The target is a bacterial transcriptional regulator of the MerR family, a group of proteins that bind DNA; the sequence here may be only one domain of it. The binder is a nanobody of 118 residues. Every structure and outcome below is computed, and no experiment stands behind any of it. Residue numbers simply count along each chain as shown, not by an antibody numbering scheme.

The target sequence: MAYYSIGDVAERCGINPVTLRAWQRRYGLLKPQRSEGGHRLFDEEDIQRIEEIKRWISNGVPVGKVKSITGNHQPGYGR

The starting nanobody: QVQLVETGGGLVQAGGSLRLSCATSGFNFRFEILGWYRQAPGKERELVASIDSSGSTDYADSVKGRFTISRDNAKNTISLEMNSLKPDDTAVYYCNIGDGEEPDVENWGQGTQVTVSS

Here is the predicted structure of the unmutated complex.
Amino acid sequence: MAYYSIGDVAERCGINPVTLRAWQRRYGLLKPQRSEGGHRLFDEEDIQRIEEIKRWISNGVPVGKVKSITGNHQPGYGR
Amino acid sequence: QVQLVETGGGLVQAGGSLRLSCATSGFNFRFEILGWYRQAPGKERELVASIDSSGSTDYADSVKGRFTISRDNAKNTISLEMNSLKPDDTAVYYCNIGDGEEPDVENWGQGTQVTVSS
Repeated sequence: MAYYSIGDVAERCGINPVTLRAWQRRYGLLKPQRSEGGHRLFDEEDIQRIEEIKRWISNGVPVGKVKSITGNHQPGYGR
Repeated sequence: QVQLVETGGGLVQAGGSLRLSCATSGFNFRFEILGWYRQAPGKERELVASIDSSGSTDYADSVKGRFTISRDNAKNTISLEMNSLKPDDTAVYYCNIGDGEEPDVENWGQGTQVTVSS
């Protein structure tokens, strides 16, 4: 599994690292892994999650409401 | 390349008003949290107000009720309307990406001086 730093993800996704940290801290939208040094490690699923968040914001959804729309979905769970 | 250009500062009497503007470029403005900061001589730079992508705002206690932050996603600008100005508001004002917890320290603009005389 490939991991990316917050700087790599920021550049790739076009979102400032400060804002990515706020998406995690303030809105609970992201849960990247942590290195032994405490740095956030993003995988491809995290990157797809960031692009999904951008899509909801672009469609007019308040960033504070995105979790309630997307966070109830968990791929791979049976019902 | 991120650019942040602050305008609208000046000299004003206590009780007066000013409106600051921040022109931005080089980043995806509509997704970012942005804020106004200020730095008085001999003091650390502090957050004054922030605004998220949905328009939700937060203010320092010292400016609540007097200052209003706004954003214009069509023009990629944020503004700070400052009313009931006090000498203690004298500072250089900066805009930047962030909400005060961890501002983007690599992209500070020149700032705009606000001086409030008594």

How does this starting design sit? All three of its binding loops (CDRs) touch the target. In CDR1, Phe31 of the binder rests against target Ile15, Lys54 and Ile57, while Arg30 lies on target Ser58. The side chain of Asn28 hydrogen-bonds to the backbone of target Gly14, and that of Glu32 to the backbone of target Asn16 and to target Thr19. The backbone of Ile33 also bonds to Thr19. In CDR2, Asp52 hydrogen-bonds to target Tyr27 and touches Val63, and Ser54 sits on target Pro62. CDR3 is rich in acids and faces a basic stretch of target helix: Asp99 forms salt bridges with Arg25 and Arg26, and Glu102 with Arg21. Glu101 lies against Arg25, Ile97 against Asn16, and Asp104 hydrogen-bonds to Asn16.

## Round 1: R30I+F31Y+S53R

What if two neighbors in CDR1 and one residue in CDR2 change together, as R30I+F31Y+S53R? The predicted effect is strongly negative, and the starting design remains the working design. Before the change, the binder's Phe31 covers target Ile15, Lys54 and Ile57, Arg30 rests on Ser58, and Ser53 only grazes Ile57 and Val63. Afterwards the model cannot place the binder with confidence, so there are no new contacts to read. One possible reason is that long, charged Arg53 suits this largely nonpolar spot poorly, but three substitutions arrive together and none can be singled out.

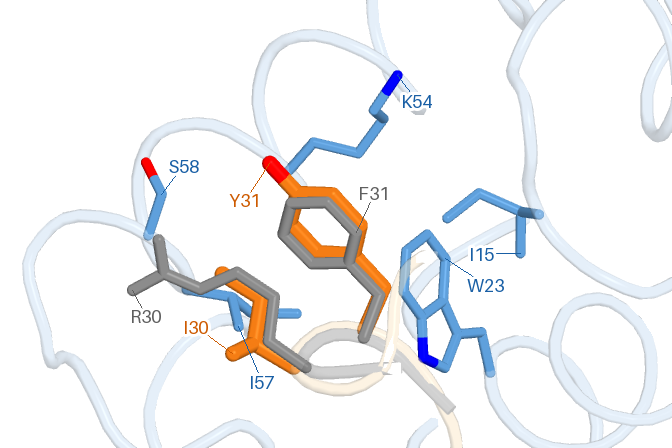
R30I and F31Y beside target residues Ile15, Trp23, Lys54, Ile57 and Ser58, with the old side chains gray, the new ones orange and the target's residues blue. Each close-up shows one of several predicted models, with close polar atoms joined by dashes; some don't hold up in repeat predictions, and the text doesn't count them.

## Round 2: D52N

Does Asp52 in CDR2 need its charge, or will the similarly sized Asn do, as in D52N? Predicted binding is reduced, so Asp52 stays. Yet the listed contacts are identical: either residue hydrogen-bonds to target Tyr27 and touches Val63. The contacts therefore don't explain the loss. The missing negative charge, opposite a target surface with several arginines, may matter.

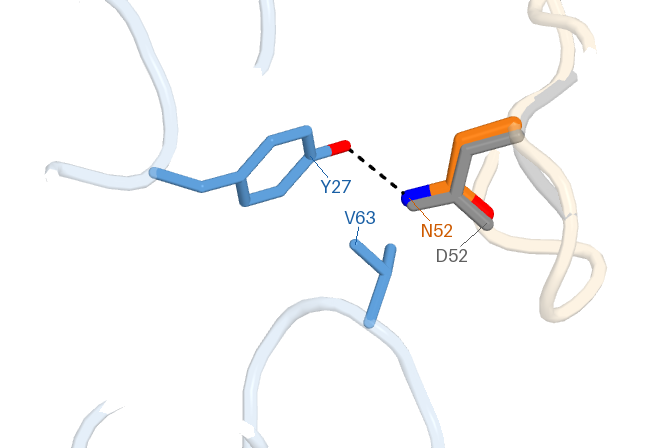
D52N beside target residues Tyr27 and Val63.

## Round 3: P103T

What follows when Pro103, in CDR3, becomes a threonine through P103T? The modelled interaction gets stronger, and P103T enters the working design. Here too the contacts say little, since both proline and threonine only brush target Val18. Perhaps the loop benefits from losing proline's rigid ring, though nothing in the contacts confirms it.

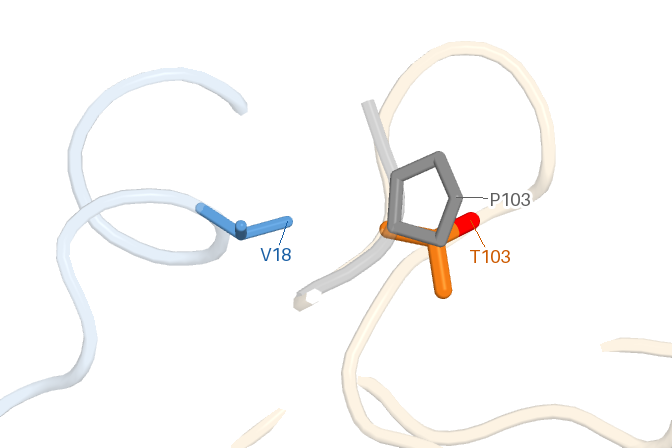
P103T beside target residue Val18.

## Round 4: N28I

Can a greasy side chain replace a polar one at the start of CDR1, as N28I tests? There is a predicted loss, and the working design keeps Asn28. The asparagine side chain hydrogen-bonds to the backbone of target Gly14. Isoleucine still lies against Gly14, but its hydrocarbon side chain cannot form that bond, which probably accounts for the drop.

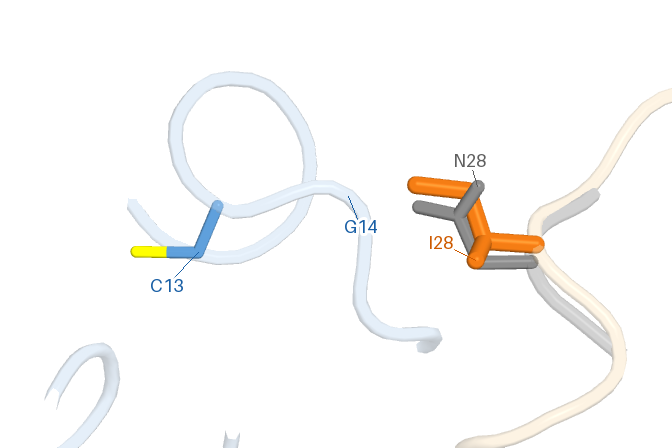
N28I beside target residues Cys13 and Gly14.

## Round 5: F31H+E32S+G98E

Now two CDR1 residues and one CDR3 residue change at once: how does F31H+E32S+G98E fare? Predicted binding is greatly reduced, and nothing is carried forward. In the working design, Phe31 covers target Ile15, Lys54 and Ile57, Glu32 bonds to Asn16 and Thr19, and Gly98 lightly touches Val18. The variant has no reliably modelled pose. Shortening Glu32 to serine and making Phe31 more polar could both weaken the CDR1 contacts, but the trio cannot be untangled here.

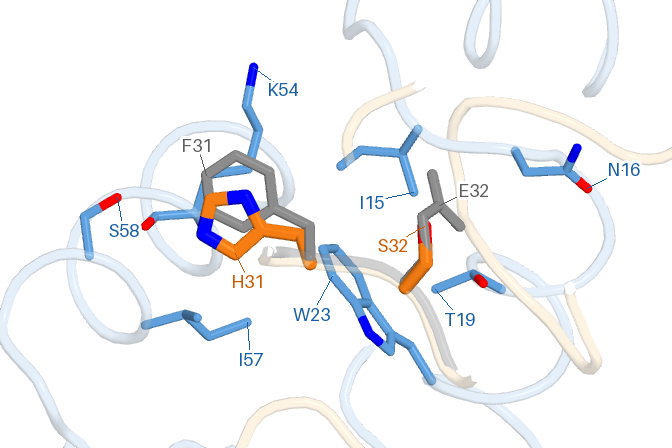
F31H and E32S, laid onto the earlier design's pose, beside target residues Ile15, Asn16, Thr19, Trp23, Lys54, Ile57 and Ser58.

## Round 6: S54T

Would one extra methyl group in CDR2, through S54T, help the binder hold target Pro62? The predicted effect is negative, and Ser54 stays. On paper the threonine does more: it keeps Pro62, adds Val63 and hydrogen-bonds to the backbone of Val63. Ile97 and Glu102 of the binder also gain contact with target Val18, while Asp52 loses its contact with Val63. The count of contacts thus fails to explain the result; slight crowding by the bulkier side chain is one guess.

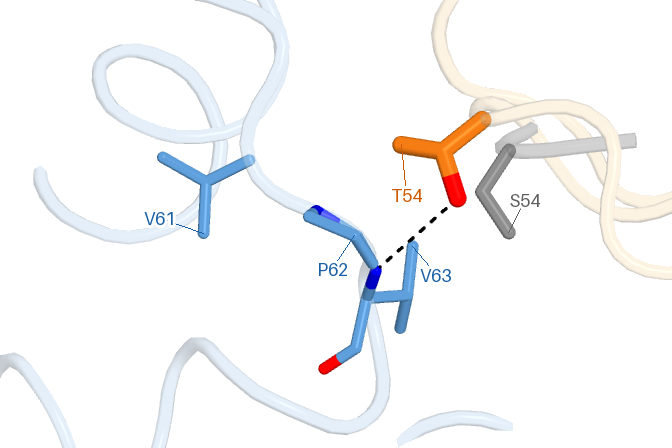
S54T beside target residues Val61, Pro62 and Val63.

## Round 7: F31N

What does Phe31 contribute on its own? F31N changes it alone, and the predicted loss is large, so the phenylalanine remains. Its ring had been resting on target Ile15, Lys54 and Ile57. With asparagine there, the model finds no pose it can trust. A small polar side chain likely cannot replace a large aromatic one against two isoleucines.

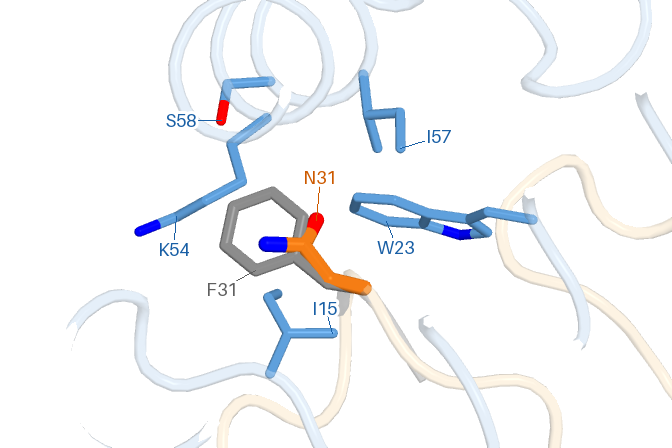
F31N, laid onto the earlier design's pose, beside target residues Ile15, Trp23, Lys54, Ile57 and Ser58.

## Round 8: E102D

In CDR3, does the length of an acid matter if its charge is kept, as in E102D? Predicted binding is improved, and E102D joins the working design. At this stage Glu102 bridges to both Arg21 and Arg25 of the target; Asp102 keeps only the bridge to Arg21 but now touches Val18. Elsewhere, the binder's Ile33 gains contact with target Thr19 and Arg26, and Asp52 with Tyr27. The shorter acid may simply let the surfaces fit together better.

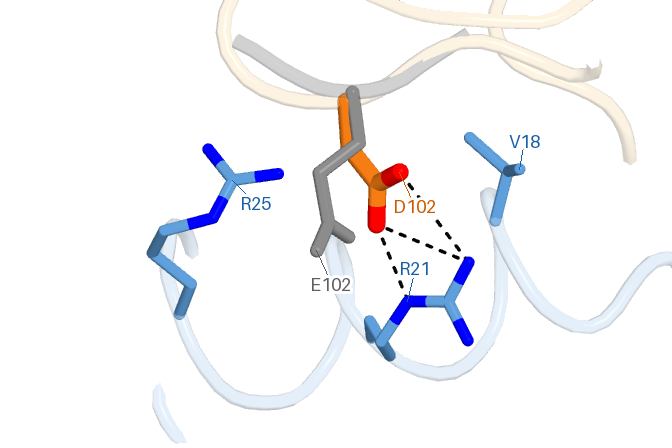
E102D beside target residues Val18, Arg21 and Arg25.

## Round 9: I97S

How much rides on the isoleucine at the start of CDR3's contact stretch? I97S brings a large predicted loss, and Ile97 is kept. The isoleucine lies against target Asn16 and Val18; serine reaches only Val18. Asp102 gains a contact with Arg21, which evidently does not make up for it. The likely cause is lost nonpolar surface, since serine is both smaller and more polar.

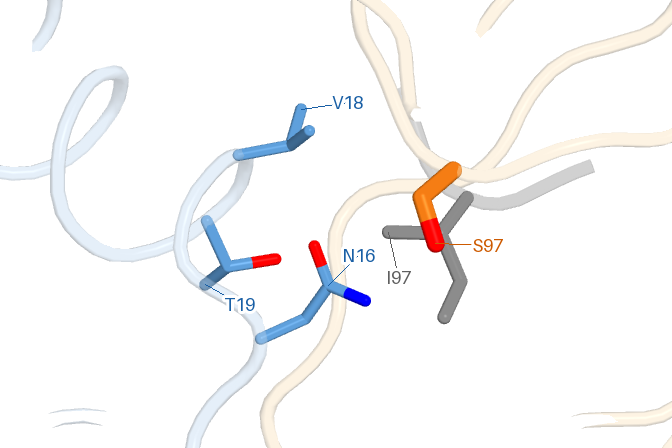
I97S beside target residues Asn16, Val18 and Thr19.

## Round 10: D104L

Could a nonpolar residue serve at the far end of CDR3, as in D104L? The modelled interaction gets weaker, and Asp104 stays. The aspartate hydrogen-bonds to target Asn16, while leucine offers only a light touch on Val18 and Arg21. Leucine's side chain can neither hydrogen-bond nor carry a charge, a plausible reason for the loss.

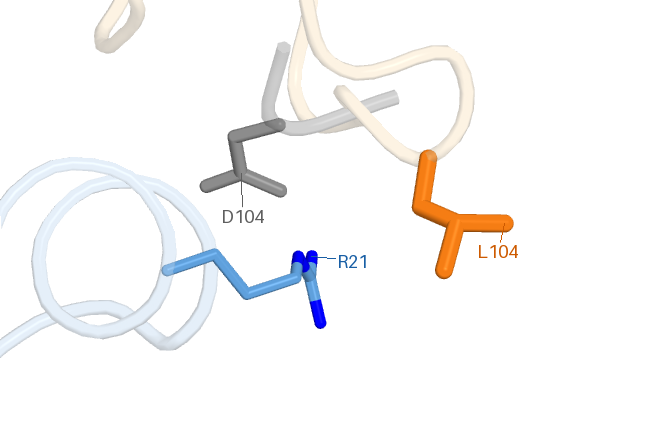
D104L beside target residue Arg21, with the old binder laid onto the new pose.

## Round 11: R30I+I33L+E101F

What if three positions turn nonpolar or stay so, in R30I+I33L+E101F? This time there is a predicted gain, and all three substitutions enter the working design. Ile30 touches target Ile57 and Ser58 only lightly, where Arg30 lay on Ser58. Leu33 keeps its backbone hydrogen bond to Thr19 and its contact with Arg26 but drops its packing on Thr19. Phe101 takes over Glu101's place against Arg25. Nearby, Asp104 of the binder trades its hydrogen bond with Asn16 for a salt bridge with Arg21, and Asp52 loses contact with Tyr27. An aromatic ring can stack well on an arginine side chain, which may help, but the credit belongs to the set.

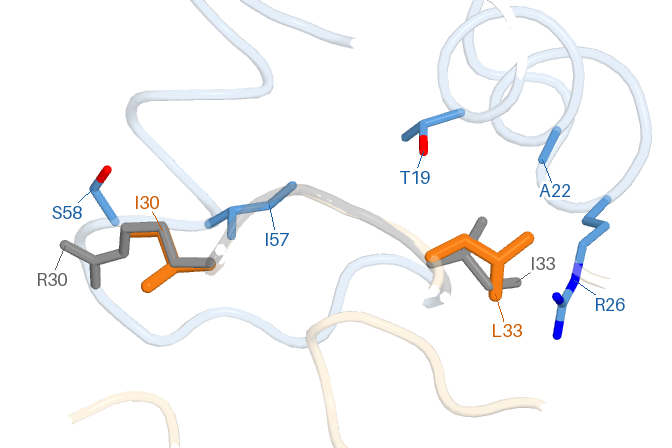
R30I and I33L beside target residues Thr19, Ala22, Arg26, Ile57 and Ser58.

## Round 12: S53K

Is there room for a long, basic side chain in the middle of CDR2, as S53K proposes? Predicted binding falls sharply, and Ser53 remains. The serine barely meets target Ile57 and Val63, yet with lysine there the binder can no longer be placed confidently. A long charged chain beside these nonpolar residues is probably a poor match.

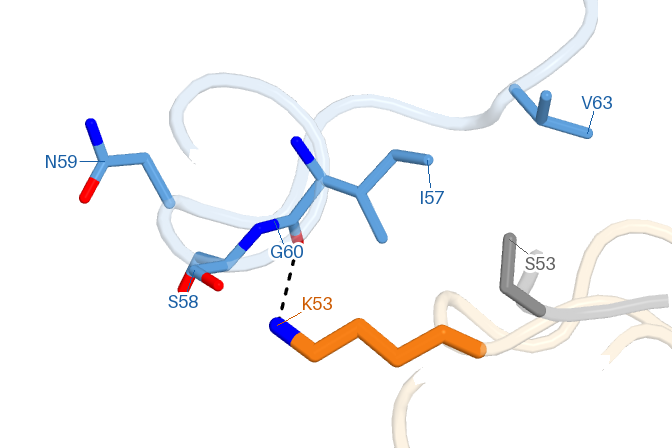
S53K beside target residues Ile57, Ser58, Asn59, Gly60 and Val63.

## Round 13: N28R+E32K+S54G

What becomes of the polar contacts when N28R+E32K+S54G replaces three of their neighbors and owners? The predicted effect is strongly negative, and the working design is unchanged. Asn28 had bonded to the backbone of target Gly14, Glu32 to Asn16 and Thr19, and Ser54 had sat on Pro62. No dependable pose survives to show what replaces them. Two added basic residues facing an arginine-rich target may contribute, though the three changes cannot be separated.

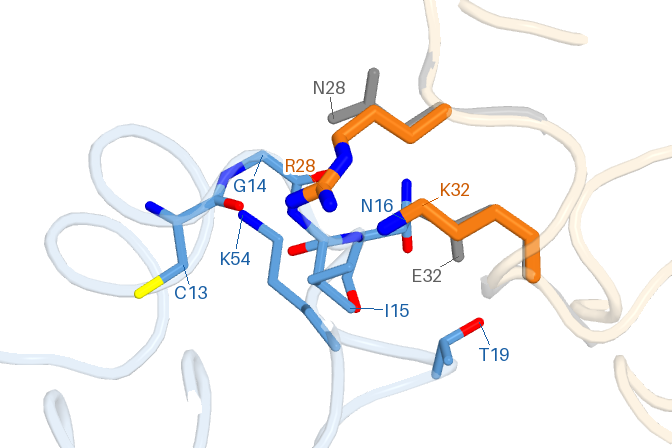
N28R and E32K, laid onto the earlier design's pose, beside target residues Cys13, Gly14, Ile15, Asn16, Thr19 and Lys54.

## Round 14: S53V+S54A+D102N

Can CDR2 lose two hydroxyl groups while CDR3 loses a charge, as in S53V+S54A+D102N? The result is a large predicted loss, and none of it is kept. Ser53 had grazed target Ile57 and Val63, Ser54 had rested on Pro62, and Asp102 had touched Val18 and bridged to Arg21. The variant's pose is too uncertain to interpret. Asparagine, being neutral, cannot form that salt bridge, a likely but unproven part of the cause.

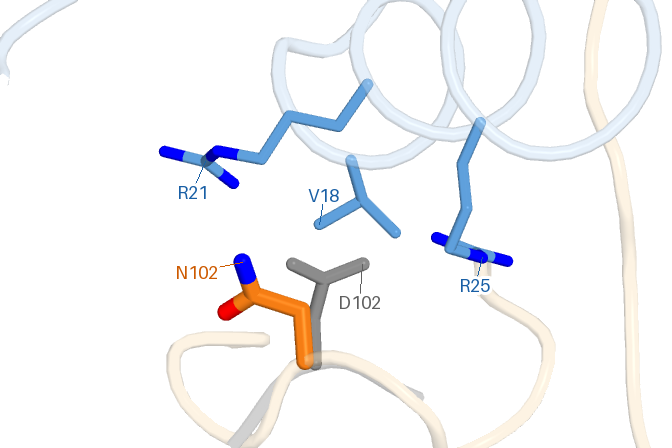
D102N beside target residues Val18, Arg21 and Arg25.

## Round 15: F101Y

Does the ring at position 101 mind a hydroxyl group, added by F101Y? Predicted binding is essentially unchanged, and the working design keeps Phe101. Both side chains lie against target Arg25. The shared aromatic ring probably does the work, with the hydroxyl adding little.

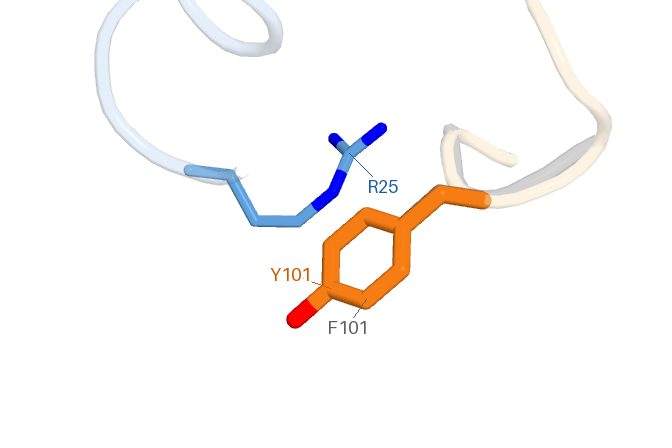
F101Y beside target residue Arg25.

## Round 16: G98D

CDR3 already carries several acids facing target arginines, so what does one more do, through G98D? It brings a large predicted loss, and Gly98 stays. The glycine only skims target Val18, but once it is aspartate the model loses its confident placement. Added negative charge is evidently not enough by itself; glycine's small size and flexibility may be what this spot needs.

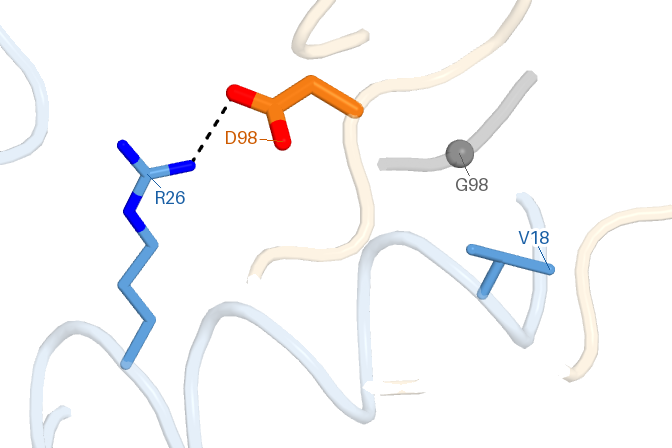
G98D beside target residues Val18 and Arg26.

## Round 17: D52G+S53Y+D102S

What if two acids go and a large ring arrives, in D52G+S53Y+D102S? The modelled interaction gets much weaker, and the working design stands. Asp52 had bonded to target Tyr27 and touched Val63, Ser53 had grazed Ile57 and Val63, and Asp102 had met Val18 and Arg21. None of these can be traced in the variant, whose position is unsettled. Losing two negative charges opposite a basic surface is a reasonable suspect, but the substitutions come as a group.

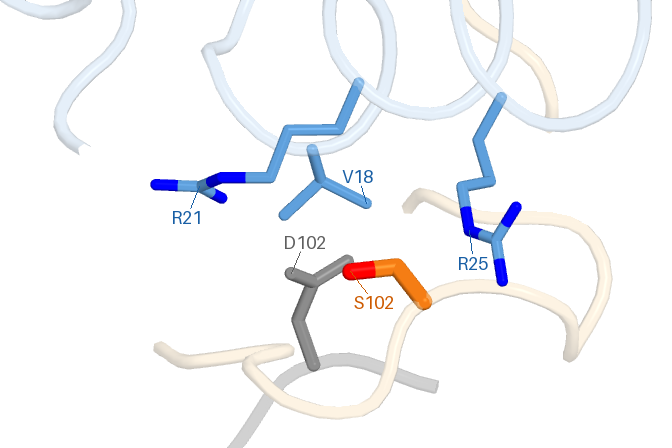
D102S beside target residues Val18, Arg21 and Arg25.

## Round 18: D99T

Asp99 stands alone in this test: can a neutral threonine fill its place, as D99T? Predicted binding is greatly reduced, and Asp99 is retained. Its salt bridges with target Arg25 and Arg26 vanish, leaving a faint touch on Arg26. The binder's Asp58 also loses its bridge to Arg26, and Asp104 its bridge to Arg21. Leu33 gains Thr19 and Ala22, and Asp104 hydrogen-bonds to Asn16, without compensating. The lost charge pairing most likely explains the drop.

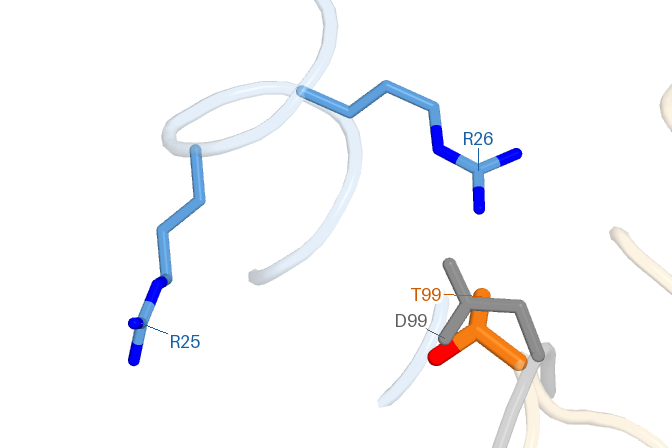
D99T beside target residues Arg25 and Arg26.

## Round 19: L33H

Finally, does position 33 accept a polar ring in place of leucine, through L33H? There is a predicted loss, and Leu33 stays. Histidine keeps the backbone hydrogen bond to target Thr19 and the contact with Arg26. Elsewhere in the binder, Glu32 gains packing on Thr19, Asp52 on Tyr27 and Asp99 on Arg26, but Asp104 loses its salt bridge with Arg21. That lost bridge may outweigh the gains.

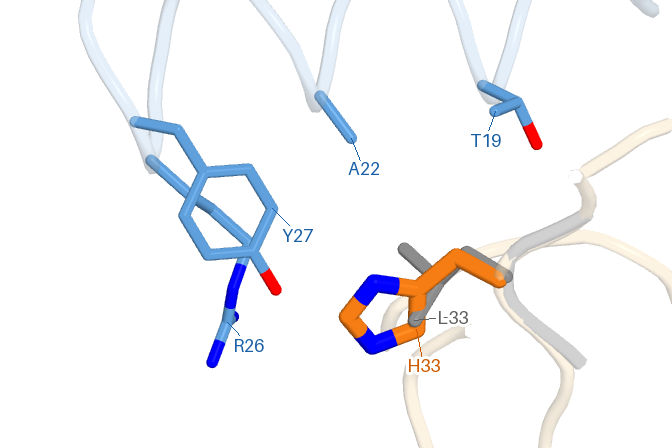
L33H beside target residues Thr19, Ala22, Arg26 and Tyr27.

## What this target wants from a binder

The best design is the one standing since round 11. It carries R30I, I33L, E101F, E102D and P103T, and its predicted improvement over the start is large.

The final sequence: QVQLVETGGGLVQAGGSLRLSCATSGFNFIFELLGWYRQAPGKERELVASIDSSGSTDYADSVKGRFTISRDNAKNTISLEMNSLKPDDTAVYYCNIGDGFDTDVENWGQGTQVTVSS

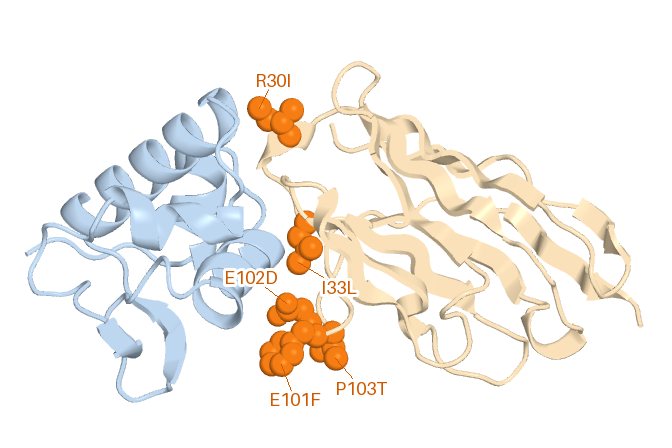
The whole final complex, with the target pale blue, the binder pale orange and the side chains that differ from the start shown as orange spheres.

What, then, do the predictions favor? First, acids opposite the target's arginines. Asp99 pairs with Arg25 and Arg26, and replacing it alone is very costly. At 102 a short acid is preferred to a longer one, and neutral residues appear only in failed combinations. Asp104 is favored over leucine, and Asp52 over asparagine, even though the contacts do not show why.

Second, nonpolar side chains at a few chosen points. Phe31 fills the spot by target Ile15, Lys54 and Ile57, where asparagine alone fails badly. Ile97 is far better than serine against Asn16 and Val18. Leucine at 33 is preferred to histidine, while its edge over isoleucine is untested in isolation. An aromatic residue at 101, either phenylalanine or tyrosine, suits Arg25.

Third, precise polar contacts in CDR1. Asn28 outperforms isoleucine by bonding to the backbone of Gly14. Glu32 looks valuable for its bonds to Asn16 and Thr19, though it was replaced only alongside other residues.

Finally, restraint where space seems tight. The predictions favor keeping Gly98 and Ser53 small: aspartate at 98 and lysine at 53 each do great harm alone. Ser54 is preferred to threonine, and its smaller replacements were seen only in failed groups. Threonine at 103 is favored over proline for reasons the contacts leave open. The broad things to avoid are basic side chains in CDR2, neutral replacements for the key acids, and the assumption that more contacts must mean a better predicted binder.